# Reading a nanobody interface with a DUF6673 protein

The binder is a 120-residue nanobody, and its target is a DUF6673 family protein from Filifactor alocis. The structures here are computed, and every change in binding is a prediction rather than a measurement.

Target sequence: MAQFKRRNNVLDLDFDGVLFTVDPTKKEFLNAVNNFRKKAVEMQDLSDSEDFAKSFESALKGLVGCIDEMLGENAAKKIFGDSEINLFDCLDVIEYVMNSLQEFNAEKSKKYNIARVAR

Starting nanobody: QVQLQESGGGLVQAGGSLRLSCAASGSTRGISQYDWDRQAPGKQRELVATITKGGSTNYADSVKGRFTISRDNAKNTVYLQMNSLKPEDTAVYYCNAEPKFFNIPLPGYWGQGTQVTVSS

Backbone model:
Amino acid sequence: MAQFKRRNNVLDLDFDGVLFTVDPTKKEFLNAVNNFRKKAVEMQDLSDSEDFAKSFESALKGLVGCIDEMLGENAAKKIFGDSEINLFDCLDVIEYVMNSLQEFNAEKSKKYNIARVAR
Amino acid sequence: QVQLQESGGGLVQAGGSLRLSCAASGSTRGISQYDWDRQAPGKQRELVATITKGGSTNYADSVKGRFTISRDNAKNTVYLQMNSLKPEDTAVYYCNAEPKFFNIPLPGYWGQGTQVTVSS
């Protein structure tokens, strides 16, 4: 008779040796993803209407905040250390997190034969 | 924030036509693709049609040649023209807006849906 085994339902993320474990089913993480989506959409609407340099600094602060919401307080500081934080590095971090989430969701859909997941 | 409002659903006889509308509002510049999905009672949600910002379209095999997705960029509205309707097309139809932001996958935005009922 097969024994019940618990599954590892976490994202294990590695940023050049800086490690994070995230439960992607927790409300706090899902809220962070939704907040990032809102920020991403808003940033694209602002590009033509305001001082771009001022919008760039606000976007950078916003993306650092998104990283910390997804991965935990001071996560961006831990990942980047003493390096100057720039917009594209933040985008690369978030892309890695979101690709990992997408892979996690796809694996769950295949394993349980679940219909197309609402996006 | 992107908000989607579907309209145009209703009751129609088999062989008839119906046009669904999806009005998008809010921060829509970042949306790269709109989709129509449908879900019949007791069935899984299925993709019906897609239209990209550039105008490329794709259709589910079950609706090819009968359904046409189109977009009016000035009105921020996406349409689904449904011709030669069959009882099997009966479902709640949902509009979905897929954001694009660099190469980062993002959850889509969904409308509340509009009921289409095709009587035989």

Residues are numbered sequentially along each chain, not by an antibody scheme.

At the start, the nanobody's CDR3 loop lies across the target's helices. Binder F101, I104 and L106 cover a largely hydrophobic patch that includes target F36 and L91, while P107 and Y109 sit by target R37. In CDR1, binder R29 pairs with target D48. Binder D35, D37 and E98 form salt bridges with R116 and R119 in the target's C-terminal tail.

Each round edits the parent sequence, the best design so far, and is compared with it.

## CDR3 and CDR1 along the helices

What does Y109F do near the end of CDR3? Predicted affinity is essentially unchanged. Phenylalanine rests against target R37 and V41 just as tyrosine does, suggesting that the hydroxyl adds little in this pose. The parent sequence stays.

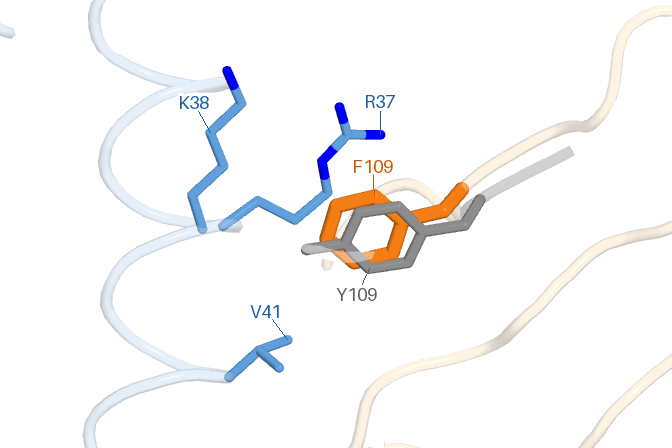
Binder Y109F beside target R37, K38 and V41, with the old side chain gray, the new one orange and target residues blue. Each close-up shows one of several predicted models, with close polar atoms joined by dashes; the discussion ignores those that don't recur across predictions.

What happens when R29K in CDR1 is combined with F101Y in CDR3? The pair is predicted to strengthen binding. Lysine forms salt bridges with both target D45 and D48, whereas arginine bridges only to D48. The pose shifts: the ring at 101 leaves target F36, M43 and L91 and lies against A40, V41 and Q44, while binder F102 spreads onto target A40, M43 and Q44. Neither edit can be credited alone, and both are carried forward.

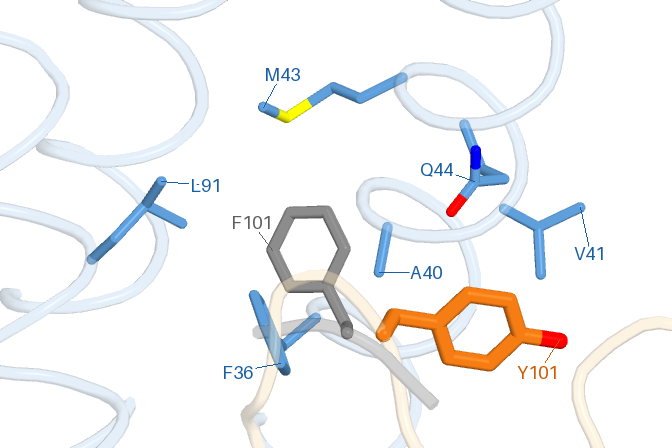
Binder F101Y with target F36, A40, V41, M43, Q44 and L91.

## CDR3 around target F36, R37 and L91

How does L106V fare in CDR3? It is predicted to weaken binding sharply. Leucine lies against target F36 and R37, but the valine variant cannot be placed reliably. Valine is shorter and branches next to the backbone, so it probably fills this space poorly.

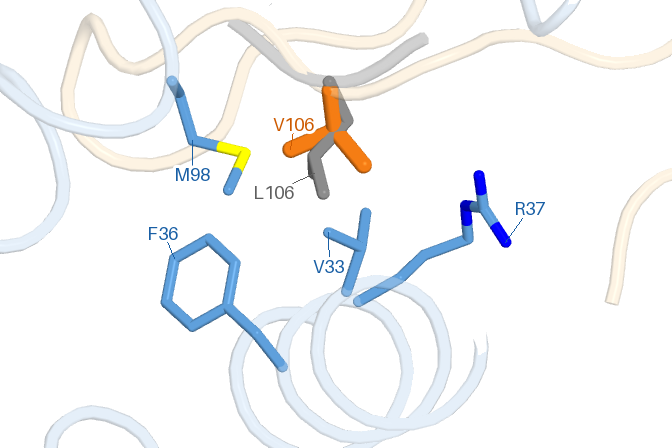
Binder L106V with target V33, F36, R37 and M98.

What about I104F, two residues earlier? Predicted affinity is much lower. In the starting model, isoleucine nestles among target F36, L91, I94, E95 and M98. With phenylalanine no dependable pose emerges, perhaps because a broad, rigid ring does not fit between those side chains.

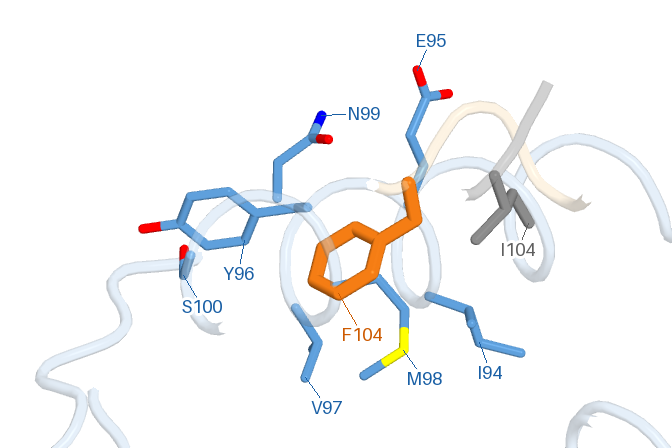
Binder I104F, laid onto the earlier design's pose, near target I94, E95, M98 and N99.

What is the effect of P107D? A large loss of binding is predicted. Proline touches target V33, and its backbone hydrogen-bonds to target R37. Aspartate might seem a natural partner for that arginine, yet the model settles on no clear complex. Losing proline's rigidity and putting a charge beside a valine are both plausible causes.

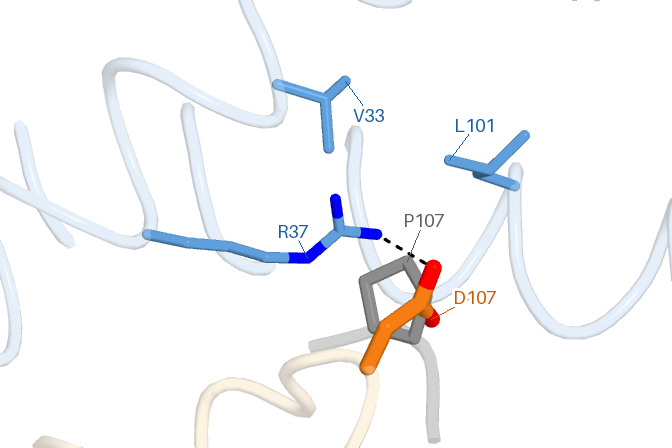
Binder P107D with target V33, R37 and L101.

Where does F102M lead? It is predicted to weaken binding. The phenylalanine ring covers target A40, M43, Q44 and L91, whereas methionine keeps L91 and turns toward F88. Binder Y101 moves onto target M43 and L91, but this apparently does not make up for the ring.

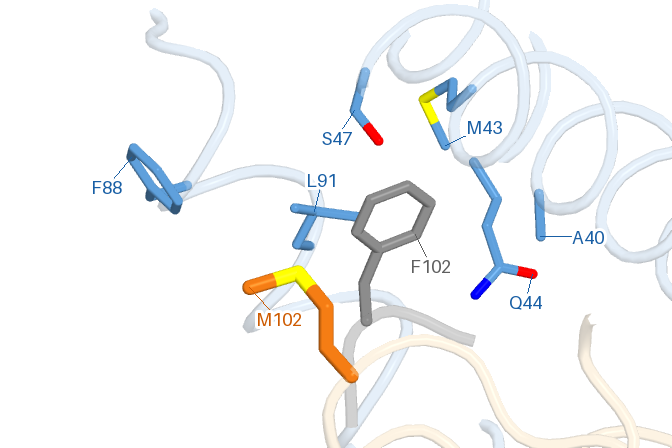
Binder F102M with target A40, M43, Q44, F88 and L91.

How does the design respond to Y109Q? Predicted affinity falls steeply. In this parent sequence, tyrosine hydrogen-bonds to target R37. Glutamine can also form hydrogen bonds, but its variant has no trustworthy pose. Since phenylalanine was tolerated earlier, the aromatic ring seems to matter more than the polar group.

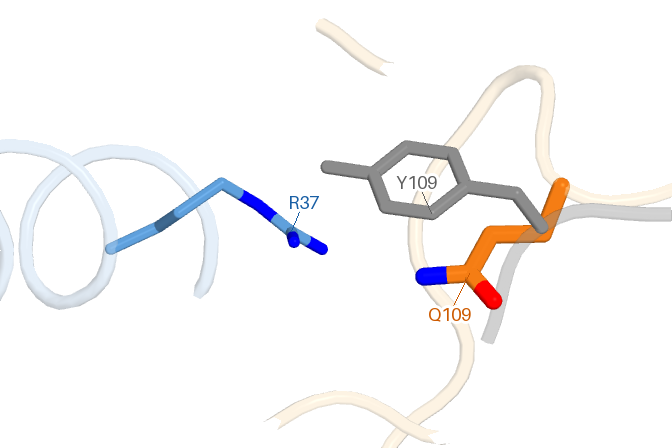
Binder Y109Q, laid onto the earlier design's pose, beside target R37.

What follows from Y101N together with F102S? Binding is predicted to be far weaker. The two rings cover target A40, V41, M43, Q44 and L91 between them, and with small polar replacements the nanobody's position becomes uncertain. Lost hydrophobic surface is a likely reason, though each edit's share is unknown.

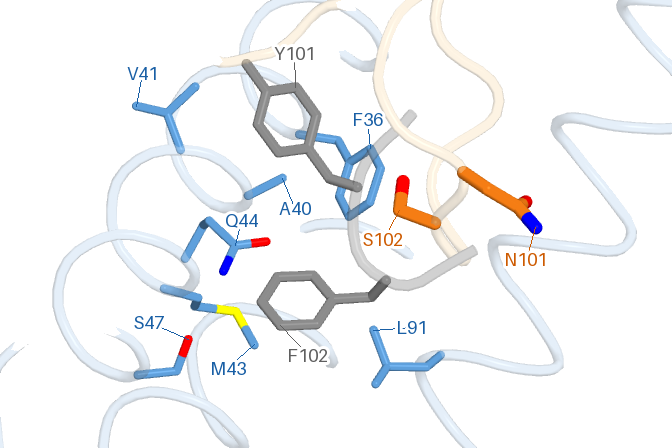
Binder Y101N and F102S, laid onto the earlier design's pose, with target A40, V41, M43, Q44 and L91.

How does L106T compare with the parent sequence? Its predicted affinity is much lower. Leucine's fit against target F36 and R37 again gives way to an unresolved pose. Threonine has roughly valine's shape, with a hydroxyl added, which supports the idea that short, branched side chains suit this site poorly.

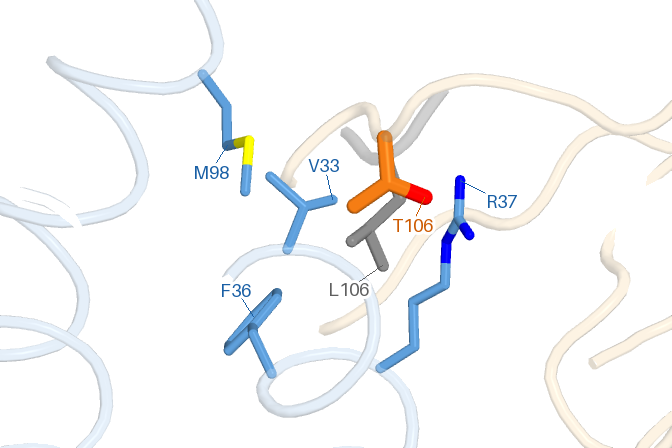
Binder L106T with target V33, F36, R37 and M98.

What do N103K and Y109D do together? They are predicted to weaken binding greatly. Binder N103 only grazes target E95, and Y109 hydrogen-bonds to target R37. Each new charge is opposite to that of its target neighbor, yet no convincing complex results. Losing the ring at 109 would fit the Y109Q result, but this round cannot separate the edits.

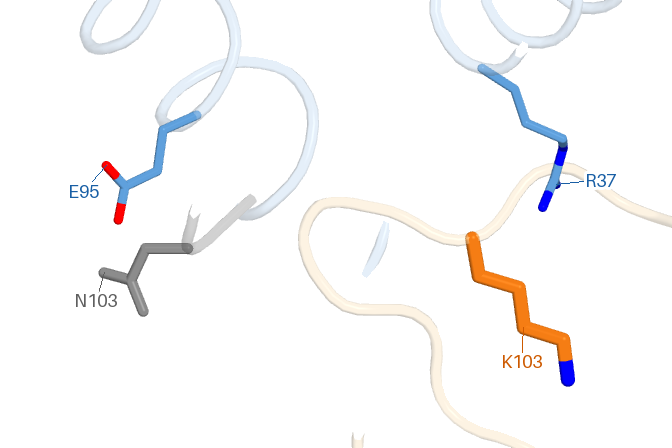
Binder N103K, laid onto the earlier design's pose, with target R37 and E95.

And F102N combined with N103R? Predicted affinity is lower. Asparagine at 102 merely brushes target L91, giving up the ring's contacts with A40, M43 and Q44. Arginine at 103 stays at the fringe of target E95 without forming a salt bridge. The lost ring is a plausible cause, given F102M, and the parent sequence remains the one carrying R29K and F101Y.

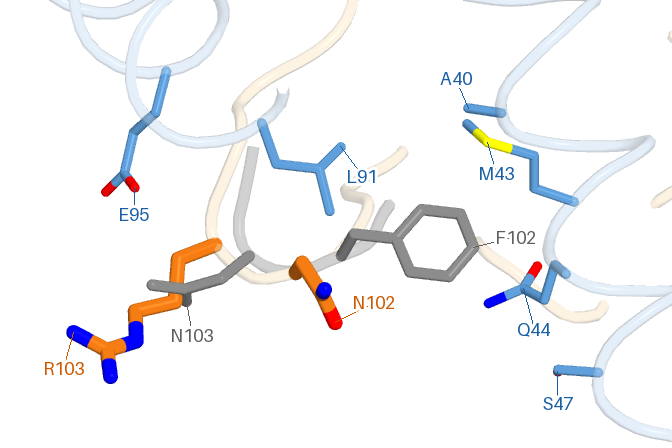
Binder F102N and N103R with target A40, M43, Q44, L91 and E95.

## CDR1, CDR3 and the surface around target A40

What comes of G30L in CDR1? It is predicted to strengthen binding. Glycine makes no lasting contact, whereas leucine reaches target A40, V41 and Q44, probably burying more nonpolar surface. Nearby, binder Y101 trades target V41 for M43 and L91, and binder F102 withdraws from target A40 and M43. Binder E98 also gains a salt bridge with target R116. G30L joins the parent sequence.

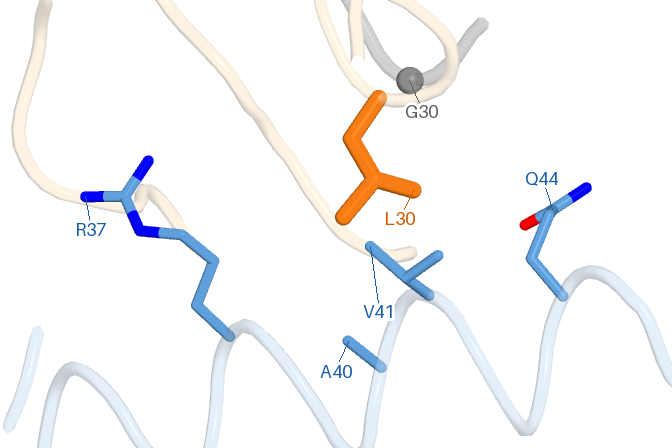
Binder G30L with target R37, A40, V41 and Q44.

What does Y101D do to this arrangement? Predicted affinity drops sharply. Tyrosine now lies against target A40, M43, Q44 and L91, and the aspartate variant finds no reliable pose. A small charged group is probably a poor substitute for a ring on this mostly nonpolar surface.

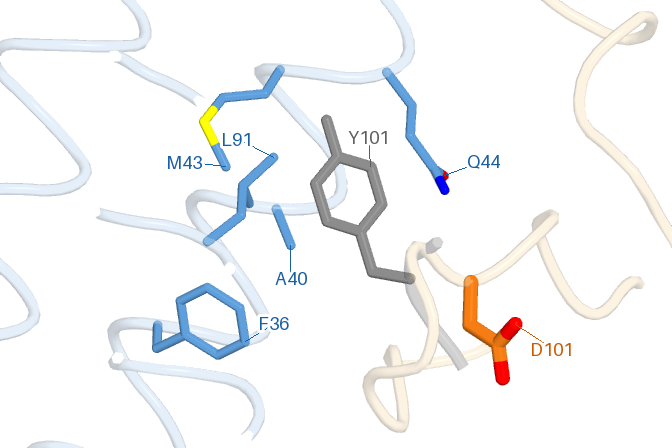
Binder Y101D with target F36, A40, M43, Q44 and L91.

How do Y101I and G108T fare as a pair? They are predicted to weaken binding severely. The parent sequence has tyrosine against the target helices and glycine just skimming target A118 and R119, while the variant cannot be positioned with confidence. Isoleucine is hydrophobic but may lack the ring's reach and flat face, although threonine could also contribute.

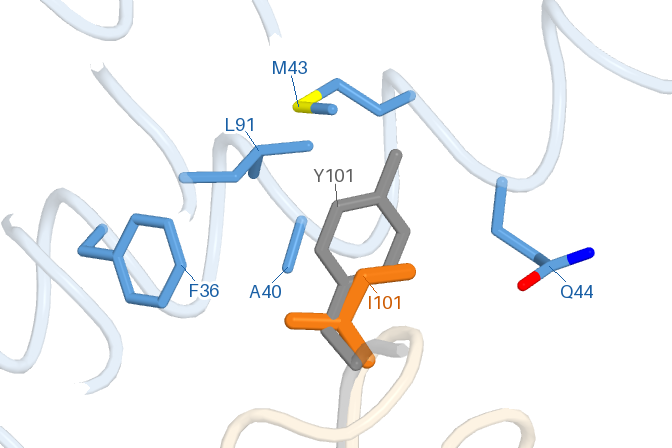
Binder Y101I with target F36, A40, M43, Q44 and L91.

What is the result of T28V in CDR1? Predicted binding stays about the same. Neither threonine nor valine holds a contact with the target, so their difference in polarity probably matters little. Binder S27 regains its contact with target V41, to no clear effect, and the edit is not kept.

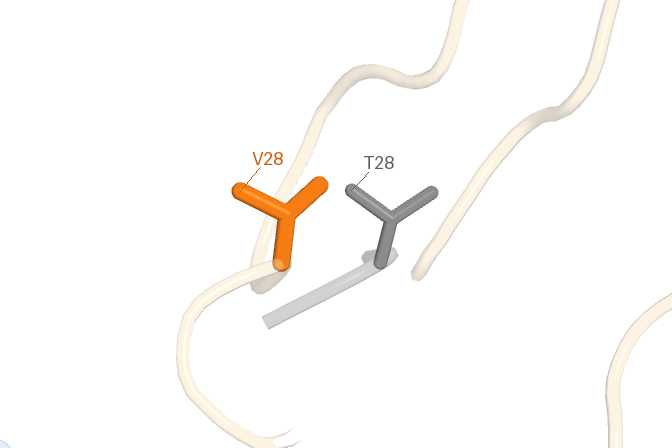
Binder T28V, with no target residue close enough to be drawn.

## The target's tail and the neighboring helices

What does G108V do in CDR3? Predicted affinity is higher. Where glycine only skims target A118 and R119, valine lies against target R116 and V117 and forms a backbone-to-backbone hydrogen bond with R116. Binder E98 and K100 also gain hydrogen bonds to the backbone of target R119. Valine favors an extended backbone, which may help CDR3 pair with the tail. The edit is carried forward.

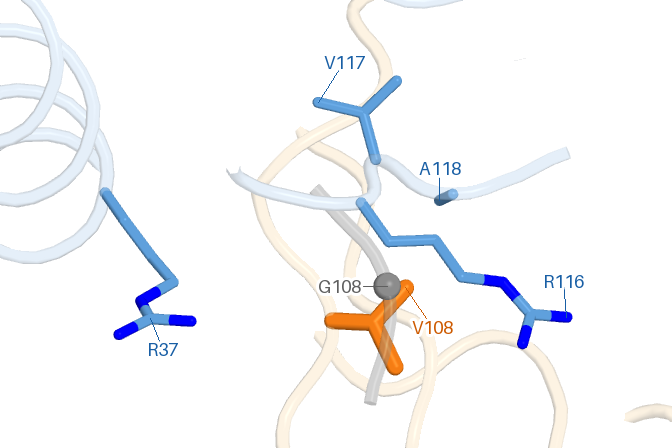
Binder G108V with target R37, R116, V117 and A118.

How does L106F play out? It is predicted to weaken binding greatly. Phenylalanine keeps leucine's contacts with target F36 and R37 and adds M98, but the backbone hydrogen bond to target A118 disappears. Binder L30 also loses target A40 and Q44, and binder D35 loses its salt bridge with target R119. The larger ring seems to push the rest of the interface out of place.

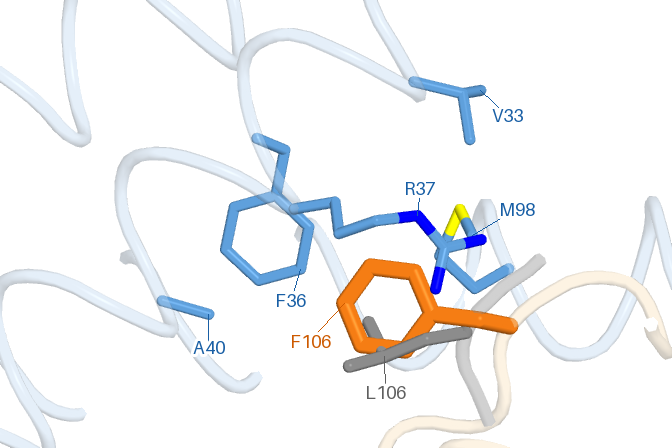
Binder L106F with target V33, F36, R37, A40 and M98.

What happens with D35S and Y101I together? Predicted affinity is far lower. The edits remove the charge that pairs with target R119 and the ring that covers target A40, M43, Q44 and L91, and no credible pose remains. Both variants containing Y101I fare poorly, which casts suspicion on it, but it is never tested alone.

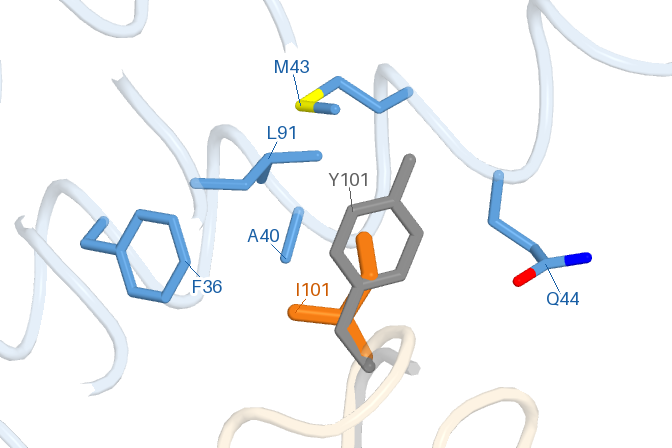
Binder Y101I with target F36, A40, M43, Q44 and L91.

## The whole interface

The best design carries R29K, G30L, F101Y and G108V. It is predicted to bind much more strongly than the start, with moderate confidence in the modelled interface.

Final nanobody: QVQLQESGGGLVQAGGSLRLSCAASGSTKLISQYDWDRQAPGKQRELVATITKGGSTNYADSVKGRFTISRDNAKNTVYLQMNSLKPEDTAVYYCNAEPKYFNIPLPVYWGQGTQVTVSS

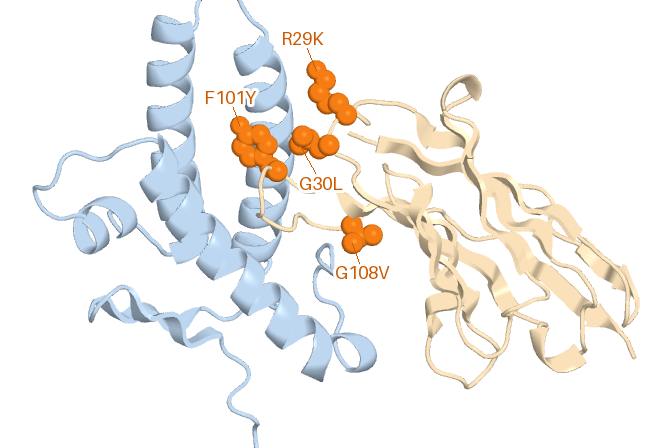
The final complex, with the target pale blue, the binder pale orange and side chains that differ from the start as orange spheres.

The predictions favor a closely fitted hydrophobic CDR3 against the target helices. That means aromatic rings at binder 101 and 102 near target L91, isoleucine at 104 and leucine at 106 against target F36, and proline at 107 with an aromatic residue at 109 beside target R37.

Around this core, they favor leucine at binder 30 over target A40 and V41, and valine at 108 along the target's tail. The best model also pairs binder K29 with target D45 and D48, and binder D35, D37 and E98 with the tail's arginines, though none of these charges is tested alone.

The predictions argue against removing the rings, enlarging 104 or 106 to phenylalanine, shortening 106, or placing aspartate at 101 or 107. An opposite charge nearby on the target does not appear to make up for a lost hydrophobic fit.